# Mutating a minibinder against a phosphopantetheinyl transferase

The binder covers a surface made mostly of β-strands on a 4'-phosphopantetheinyl transferase superfamily protein from Mycoplasmatota. Two helices of the 89-residue binder lie against these strands, and its first strand pairs with the target's N-terminal strand. All structures and binding effects here come from computation, not experiment.

Target sequence: MNIGVDLVELNRFSSKNEKFFKRFMHEEEFAKFSQLNSKNQKIVYAASIWGIKEAMFKADNNYAKFAEFYIQRDENDQFWVHPNFDITISHTGRLLVAIVSKKNK

Starting binder: MSRRVLRLMAKALLAAAAGNRKEAKRIEAELRKAMKGESKSVRKVVEPFLEAVEEVAEAGGPQAVSMRITANDDDDGDSVTVSVTIEEQ

Backbone model:
Amino acid sequence: MNIGVDLVELNRFSSKNEKFFKRFMHEEEFAKFSQLNSKNQKIVYAASIWGIKEAMFKADNNYAKFAEFYIQRDENDQFWVHPNFDITISHTGRLLVAIVSKKNK
Amino acid sequence: MSRRVLRLMAKALLAAAAGNRKEAKRIEAELRKAMKGESKSVRKVVEPFLEAVEEVAEAGGPQAVSMRITANDDDDGDSVTVSVTIEEQ
């Protein structure tokens, strides 16, 4: 069983340009990111994507090319989902924690 | 590993990193109770994670934390690999 953990400061994603986000966002993730209406929503979304992908890479080094894969929301837009990982996010104030657990076959 | 255990792990680390030691300890107790229904592999992963949470709480401030924890089920001794990085902000 492999887990990855990443602790992220939200303000790392403030005042960044489009090129910065495209380095780690898949095209589908960037499209959704661009549709978000508030700066805070954009920051939390970006930090979530980054934290999850860092955690996924730590749990499985095959996930090194962040822009080449995407993570989805479930049908009710409540949880992050991926076929190979159980994913959780928690954030408060300026901090966000991402934890992923690689699913066993 | 159940979603509840993952959620409690994330909440415990977040509380510790935010400097809220009382909340972190409360969540650790809840997590240890939830672990009783989990497999041996899960417990072997969660125990070193909680040791790292305690280190974060003792550091007394916000920190960058990065962890990789691996438990292999194929060994009778079960190997656990823990990598914890704590960075000053």

Each mutant is made from the reference, the best design so far, and compared with it. Mutations are always in the binder.

## Ala17→Asn

Ala17, in the first helix, rests on target Leu7. How does an asparagine fare there?

The mutant is inferior by the score, and no reliable pose emerges. The larger, polar side chain probably fits poorly against the leucine.

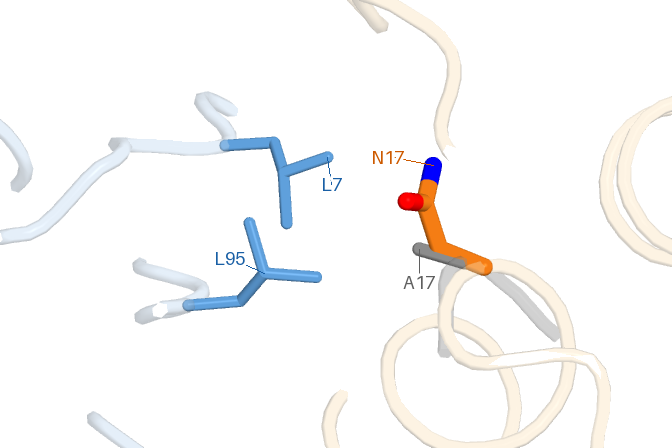
Ala17→Asn near target Leu7 and Leu95, with the old side chain gray, the new one orange and target residues blue. In every panel, a dashed line is a polar contact in that particular model; the description keeps to bonds found in a majority of the models.

## Leu14→Glu

Leu14, in the same helix, lies across target Ser90, His91, Thr92, Leu95 and Val97. What does glutamate do?

By the score it is inferior, and its binding mode is uncertain. Burying a charge in place of a hydrocarbon is the likely cost.

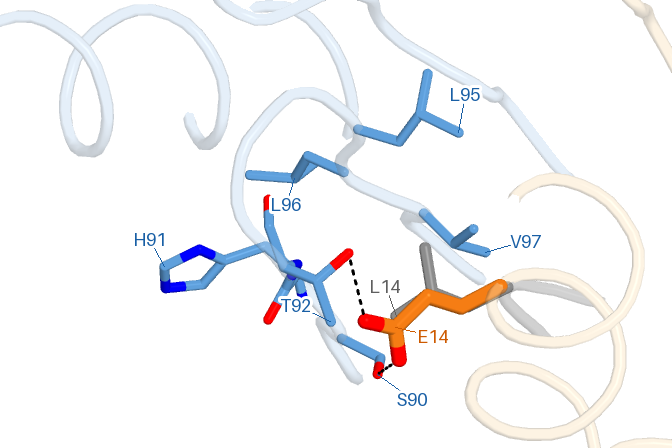
Leu14→Glu with target Ser90, His91, Thr92, Leu95 and Val97.

## Leu6→Met

Leu6, early in the first helix, contacts target Thr88 and Ser101. How does methionine compare?

It is superior by the score and becomes the reference. Met6 keeps both contacts and adds target Asp86, Ile87, Ile99 and Val100. Its flexible, unbranched chain may settle more easily along these strands.

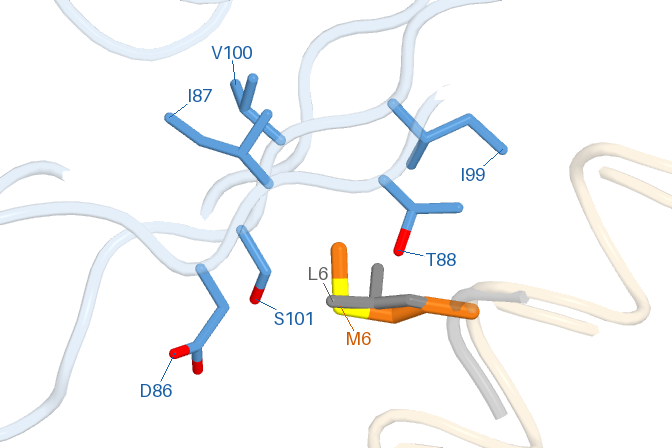
Leu6→Met with target Asp86, Ile87, Thr88, Ile99, Val100 and Ser101.

## Arg7→Trp

Next along the helix, Arg7 grazes target Phe79 and Thr88. What follows from tryptophan?

The score is about the same, so arginine stays. Trp7 only brushes Thr88, suggesting that the ring finds little to lie against.

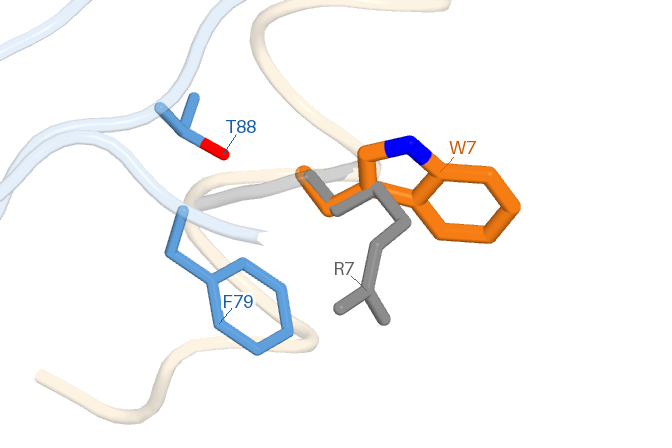
Arg7→Trp near target Phe79 and Thr88.

## Val45→Ile

Val45, in the third helix, sits against target Met1 and Ile3. Does an extra carbon matter?

The mutant scores level with the reference and is not kept. Ile45 has the same partners, while binder Met6 loses touch with target Ile87. Either branched hydrophobic residue seems to serve.

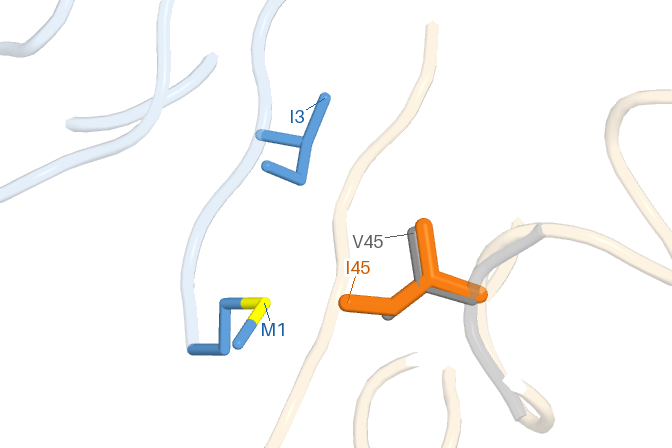
Val45→Ile beside target Met1 and Ile3.

## Leu14→Arg

What if Leu14, spanning target Ser90, His91, Thr92, Leu95 and Val97, takes a positive charge?

The result is far inferior by the score, with no trustworthy pose. Both charges do poorly, which suggests that this patch needs a nonpolar partner.

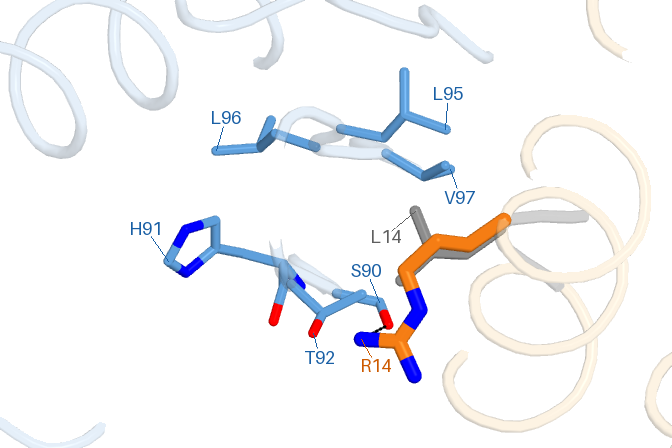
Leu14→Arg with target Ser90, His91, Thr92, Leu95 and Val97.

## Val65→Ile

Val65, in the first strand, meets target Leu7 through side-chain contact and a backbone hydrogen bond. How does isoleucine do?

The score hardly moves, and valine remains. Both interactions persist, as might be expected of two β-branched residues well suited to strands.

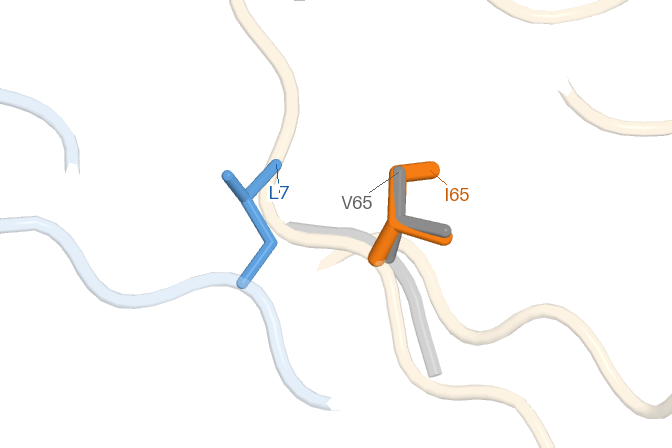
Val65→Ile beside target Leu7.

## Ala17→Leu

What happens when Ala17, against target Leu7, becomes leucine?

This mutant is far inferior by the score, even though Leu17 touches both Leu7 and Leu95 on the target. With asparagine also unfavorable, size is the likely problem: a larger residue may prop the helix away from the surface.

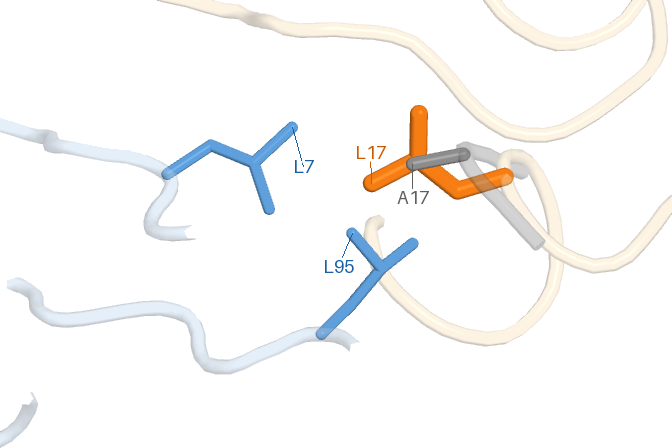
Ala17→Leu with target Leu7 and Leu95.

## Met6→Trp

Met6 reaches target Asp86 through Thr88 and Ile99 through Ser101. What is the effect of tryptophan?

The score marks it far inferior, and the complex cannot be modelled with confidence. The rigid double ring is probably too bulky for a space that takes leucine or methionine.

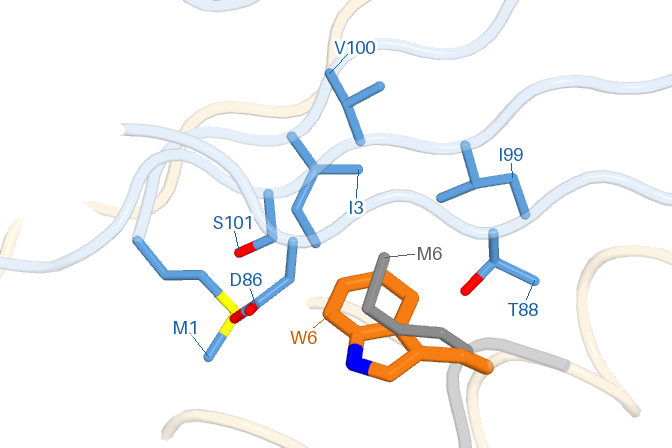
Met6→Trp with target Met1, Ile3, Asp86, Thr88, Ile99, Val100 and Ser101.

## Ala10→Leu

One helical turn further on, Ala10 faces target Ile99. How does leucine fare?

It is far inferior by the score and yields no dependable pose. The helix likely lies too close to the sheet here to admit three more carbons.

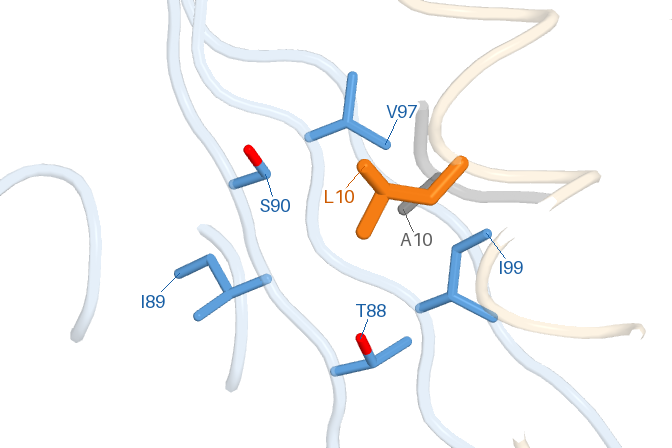
Ala10→Leu among target Thr88, Ile89, Ser90, Val97 and Ile99.

## Met1→Lys

The binder's Met1, in a terminal loop, lies against the target's own Met1. What does lysine change?

By the score, the mutant is far inferior. Lys1 merely grazes target Asp86, while binder Val42 loses target Met1 and binder Met6 loses target Ile87. The charge may unsettle a small hydrophobic cluster around the two N-termini.

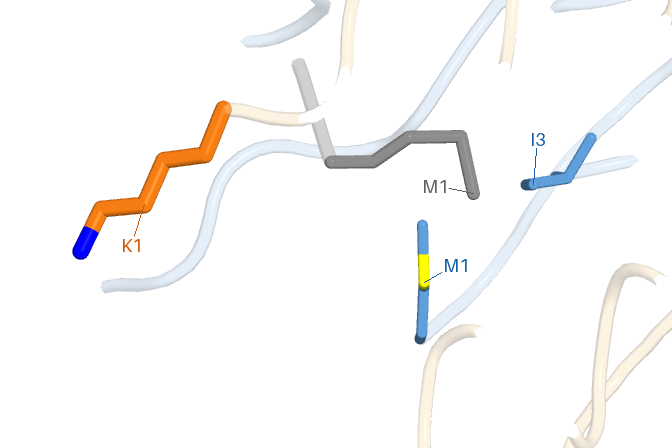
Met1→Lys near target Met1 and Ile3.

## Ser66→Tyr

Ser66, in the first strand, hydrogen-bonds to target Lys58. How does tyrosine compare?

The two score about equally, and serine is retained. Tyr66 gives up that bond and makes only glancing contact with target Glu9, so the bond seems to contribute little.

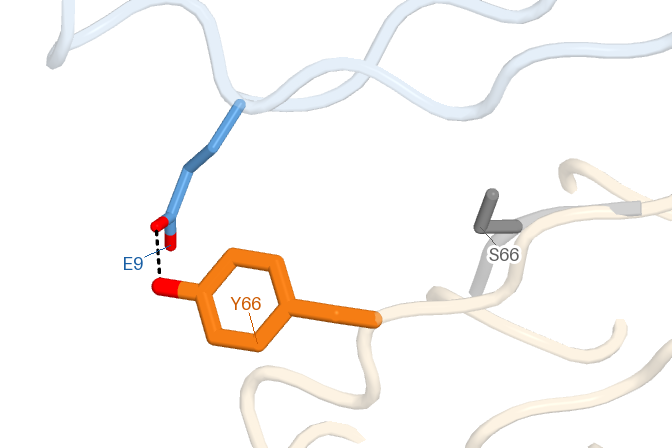
Ser66→Tyr near target Glu9, with the old binder laid onto the new pose.

## Phe49→Arg

Phe49, in the third helix, covers target Val5 and Ile99. What comes of arginine there?

The mutant proves far inferior by the score, and its placement is unreliable. A charged group is presumably a poor substitute for an aromatic ring between two hydrophobic side chains.

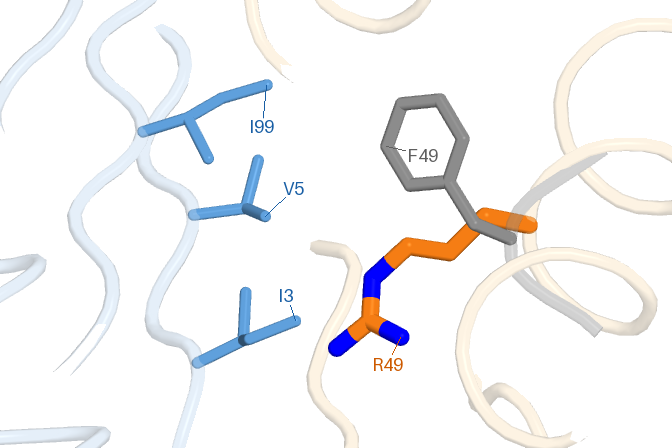
Phe49→Arg with target Ile3, Val5 and Ile99.

## Gln63→Lys

Gln63, at the start of the first strand, brushes target Leu7. What does lysine do?

It is far superior by the score and is carried forward. Lys63 lightly touches target Leu7 and Glu9. Attraction to the glutamate's negative charge is plausible, though such slight contacts do not fully explain the gain.

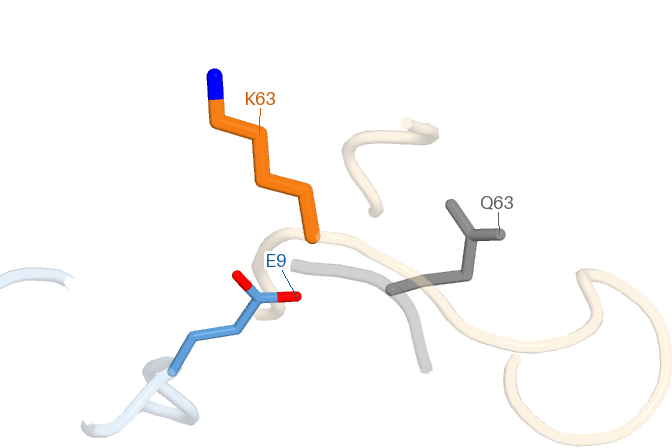
Gln63→Lys near target Glu9.

## Arg7→Asn

In the current reference, Arg7 just reaches target Thr88. How does asparagine fare?

Superior by the score, this mutant becomes the reference. Asn7 hydrogen-bonds to Thr88. A short amide seems better placed to meet the threonine than either arginine or tryptophan.

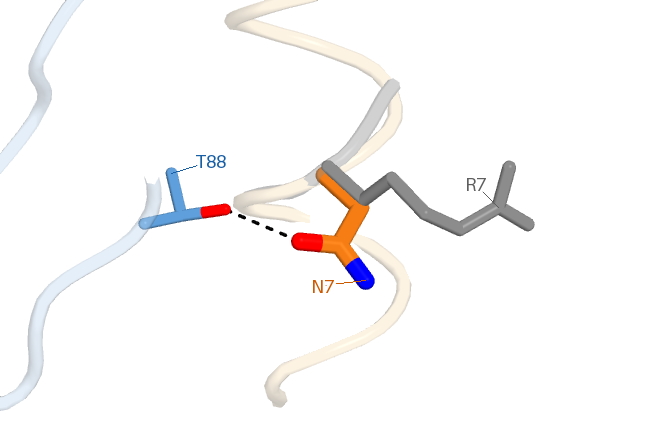
Arg7→Asn beside target Thr88.

## Gly61→Glu

Gly61, in the loop before the first strand, hydrogen-bonds through its backbone to target Arg94. What is the effect of glutamate?

The score is essentially unchanged, so glycine stays. The backbone bond remains, and the acidic side chain apparently gains little from the nearby arginine.

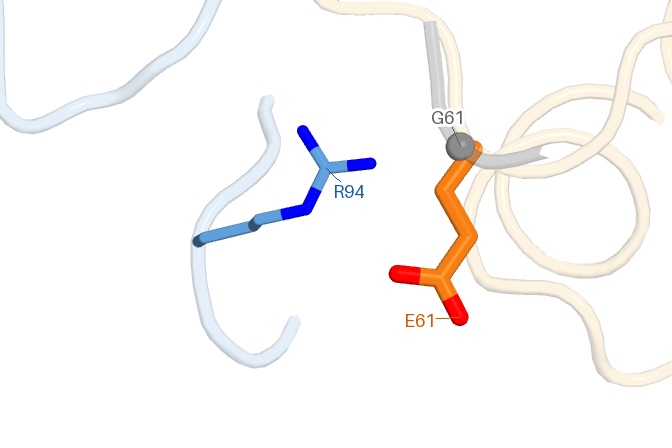
Gly61→Glu beside target Arg94.

## Arg3→Tyr

Arg3, near the start of the first helix, leans on target Phe79. How does tyrosine compare?

It roughly ties with the reference and is set aside. Tyr3 only skims target Phe79, Ile87 and Thr88, perhaps trading one firm contact for several light ones.

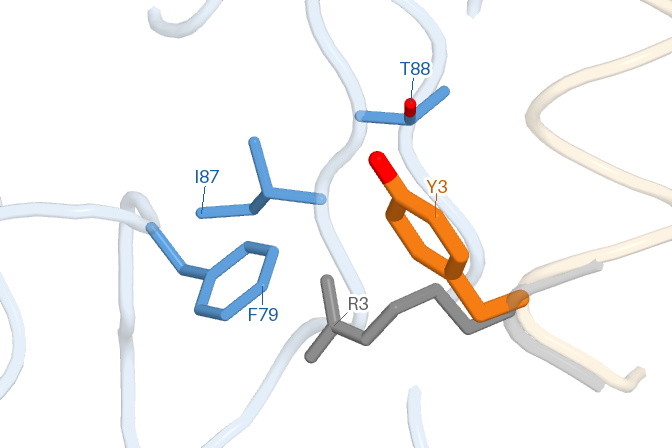
Arg3→Tyr near target Phe79, Ile87 and Thr88.

## Met6→Leu

Met6 still contacts target Asp86 through Thr88 and Ile99 through Ser101. What happens if leucine returns, now alongside binder Asn7 and Lys63?

The score is comparable, and methionine is kept. Leu6 touches target Asp86, Ile87, Thr88 and Ile99 but misses Val100 and Ser101. Methionine's earlier advantage may therefore depend on the rest of the design.

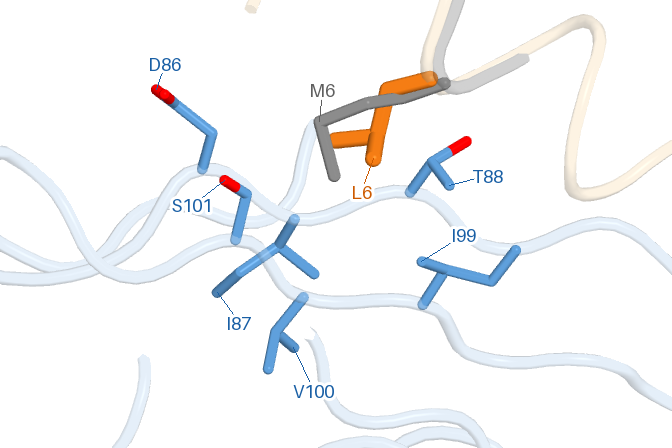
Met6→Leu with target Asp86, Ile87, Thr88, Ile99, Val100 and Ser101.

## The final design

The best design carries Leu6→Met + Arg7→Asn + Gln63→Lys. It is far superior to the starting binder by the score, and its interface is predicted with confidence.

Final binder: MSRRVMNLMAKALLAAAAGNRKEAKRIEAELRKAMKGESKSVRKVVEPFLEAVEEVAEAGGPKAVSMRITANDDDDGDSVTVSVTIEEQ

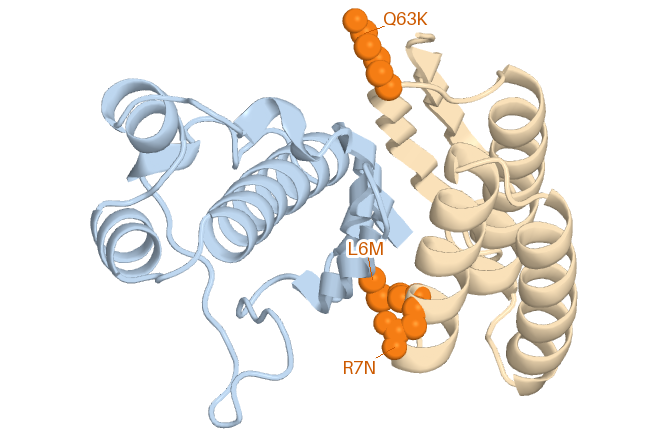
The final complex, with the target pale blue, the binder pale orange and side chains that differ from the start as orange spheres.

## What this target wants from a binder

The predictions favor hydrophobic side chains of the right size over the target's sheet. On the binder, that means leucine at 14 over target Leu95 and Val97, phenylalanine at 49 over target Val5 and Ile99, and methionine at 1 by the target's N-terminus. Position 6 takes methionine or leucine, positions 45 and 65 take valine or isoleucine, and positions 10 and 17 do best as alanine.

In the final model, binder residues 65, 67, 69 and 71 pair backbone to backbone with target Leu7, Val5, Ile3 and Met1. At the rim, the predictions favor lysine at 63, now resting against target Glu9, and asparagine at 7, bonded to target Thr88. The mutations tried at binder positions 3, 61 and 66 make little difference.

Predicted binding suffers from charge at binder positions 1, 14 and 49, from tryptophan at 6, and from larger side chains at 10 and 17, so these are the changes to avoid.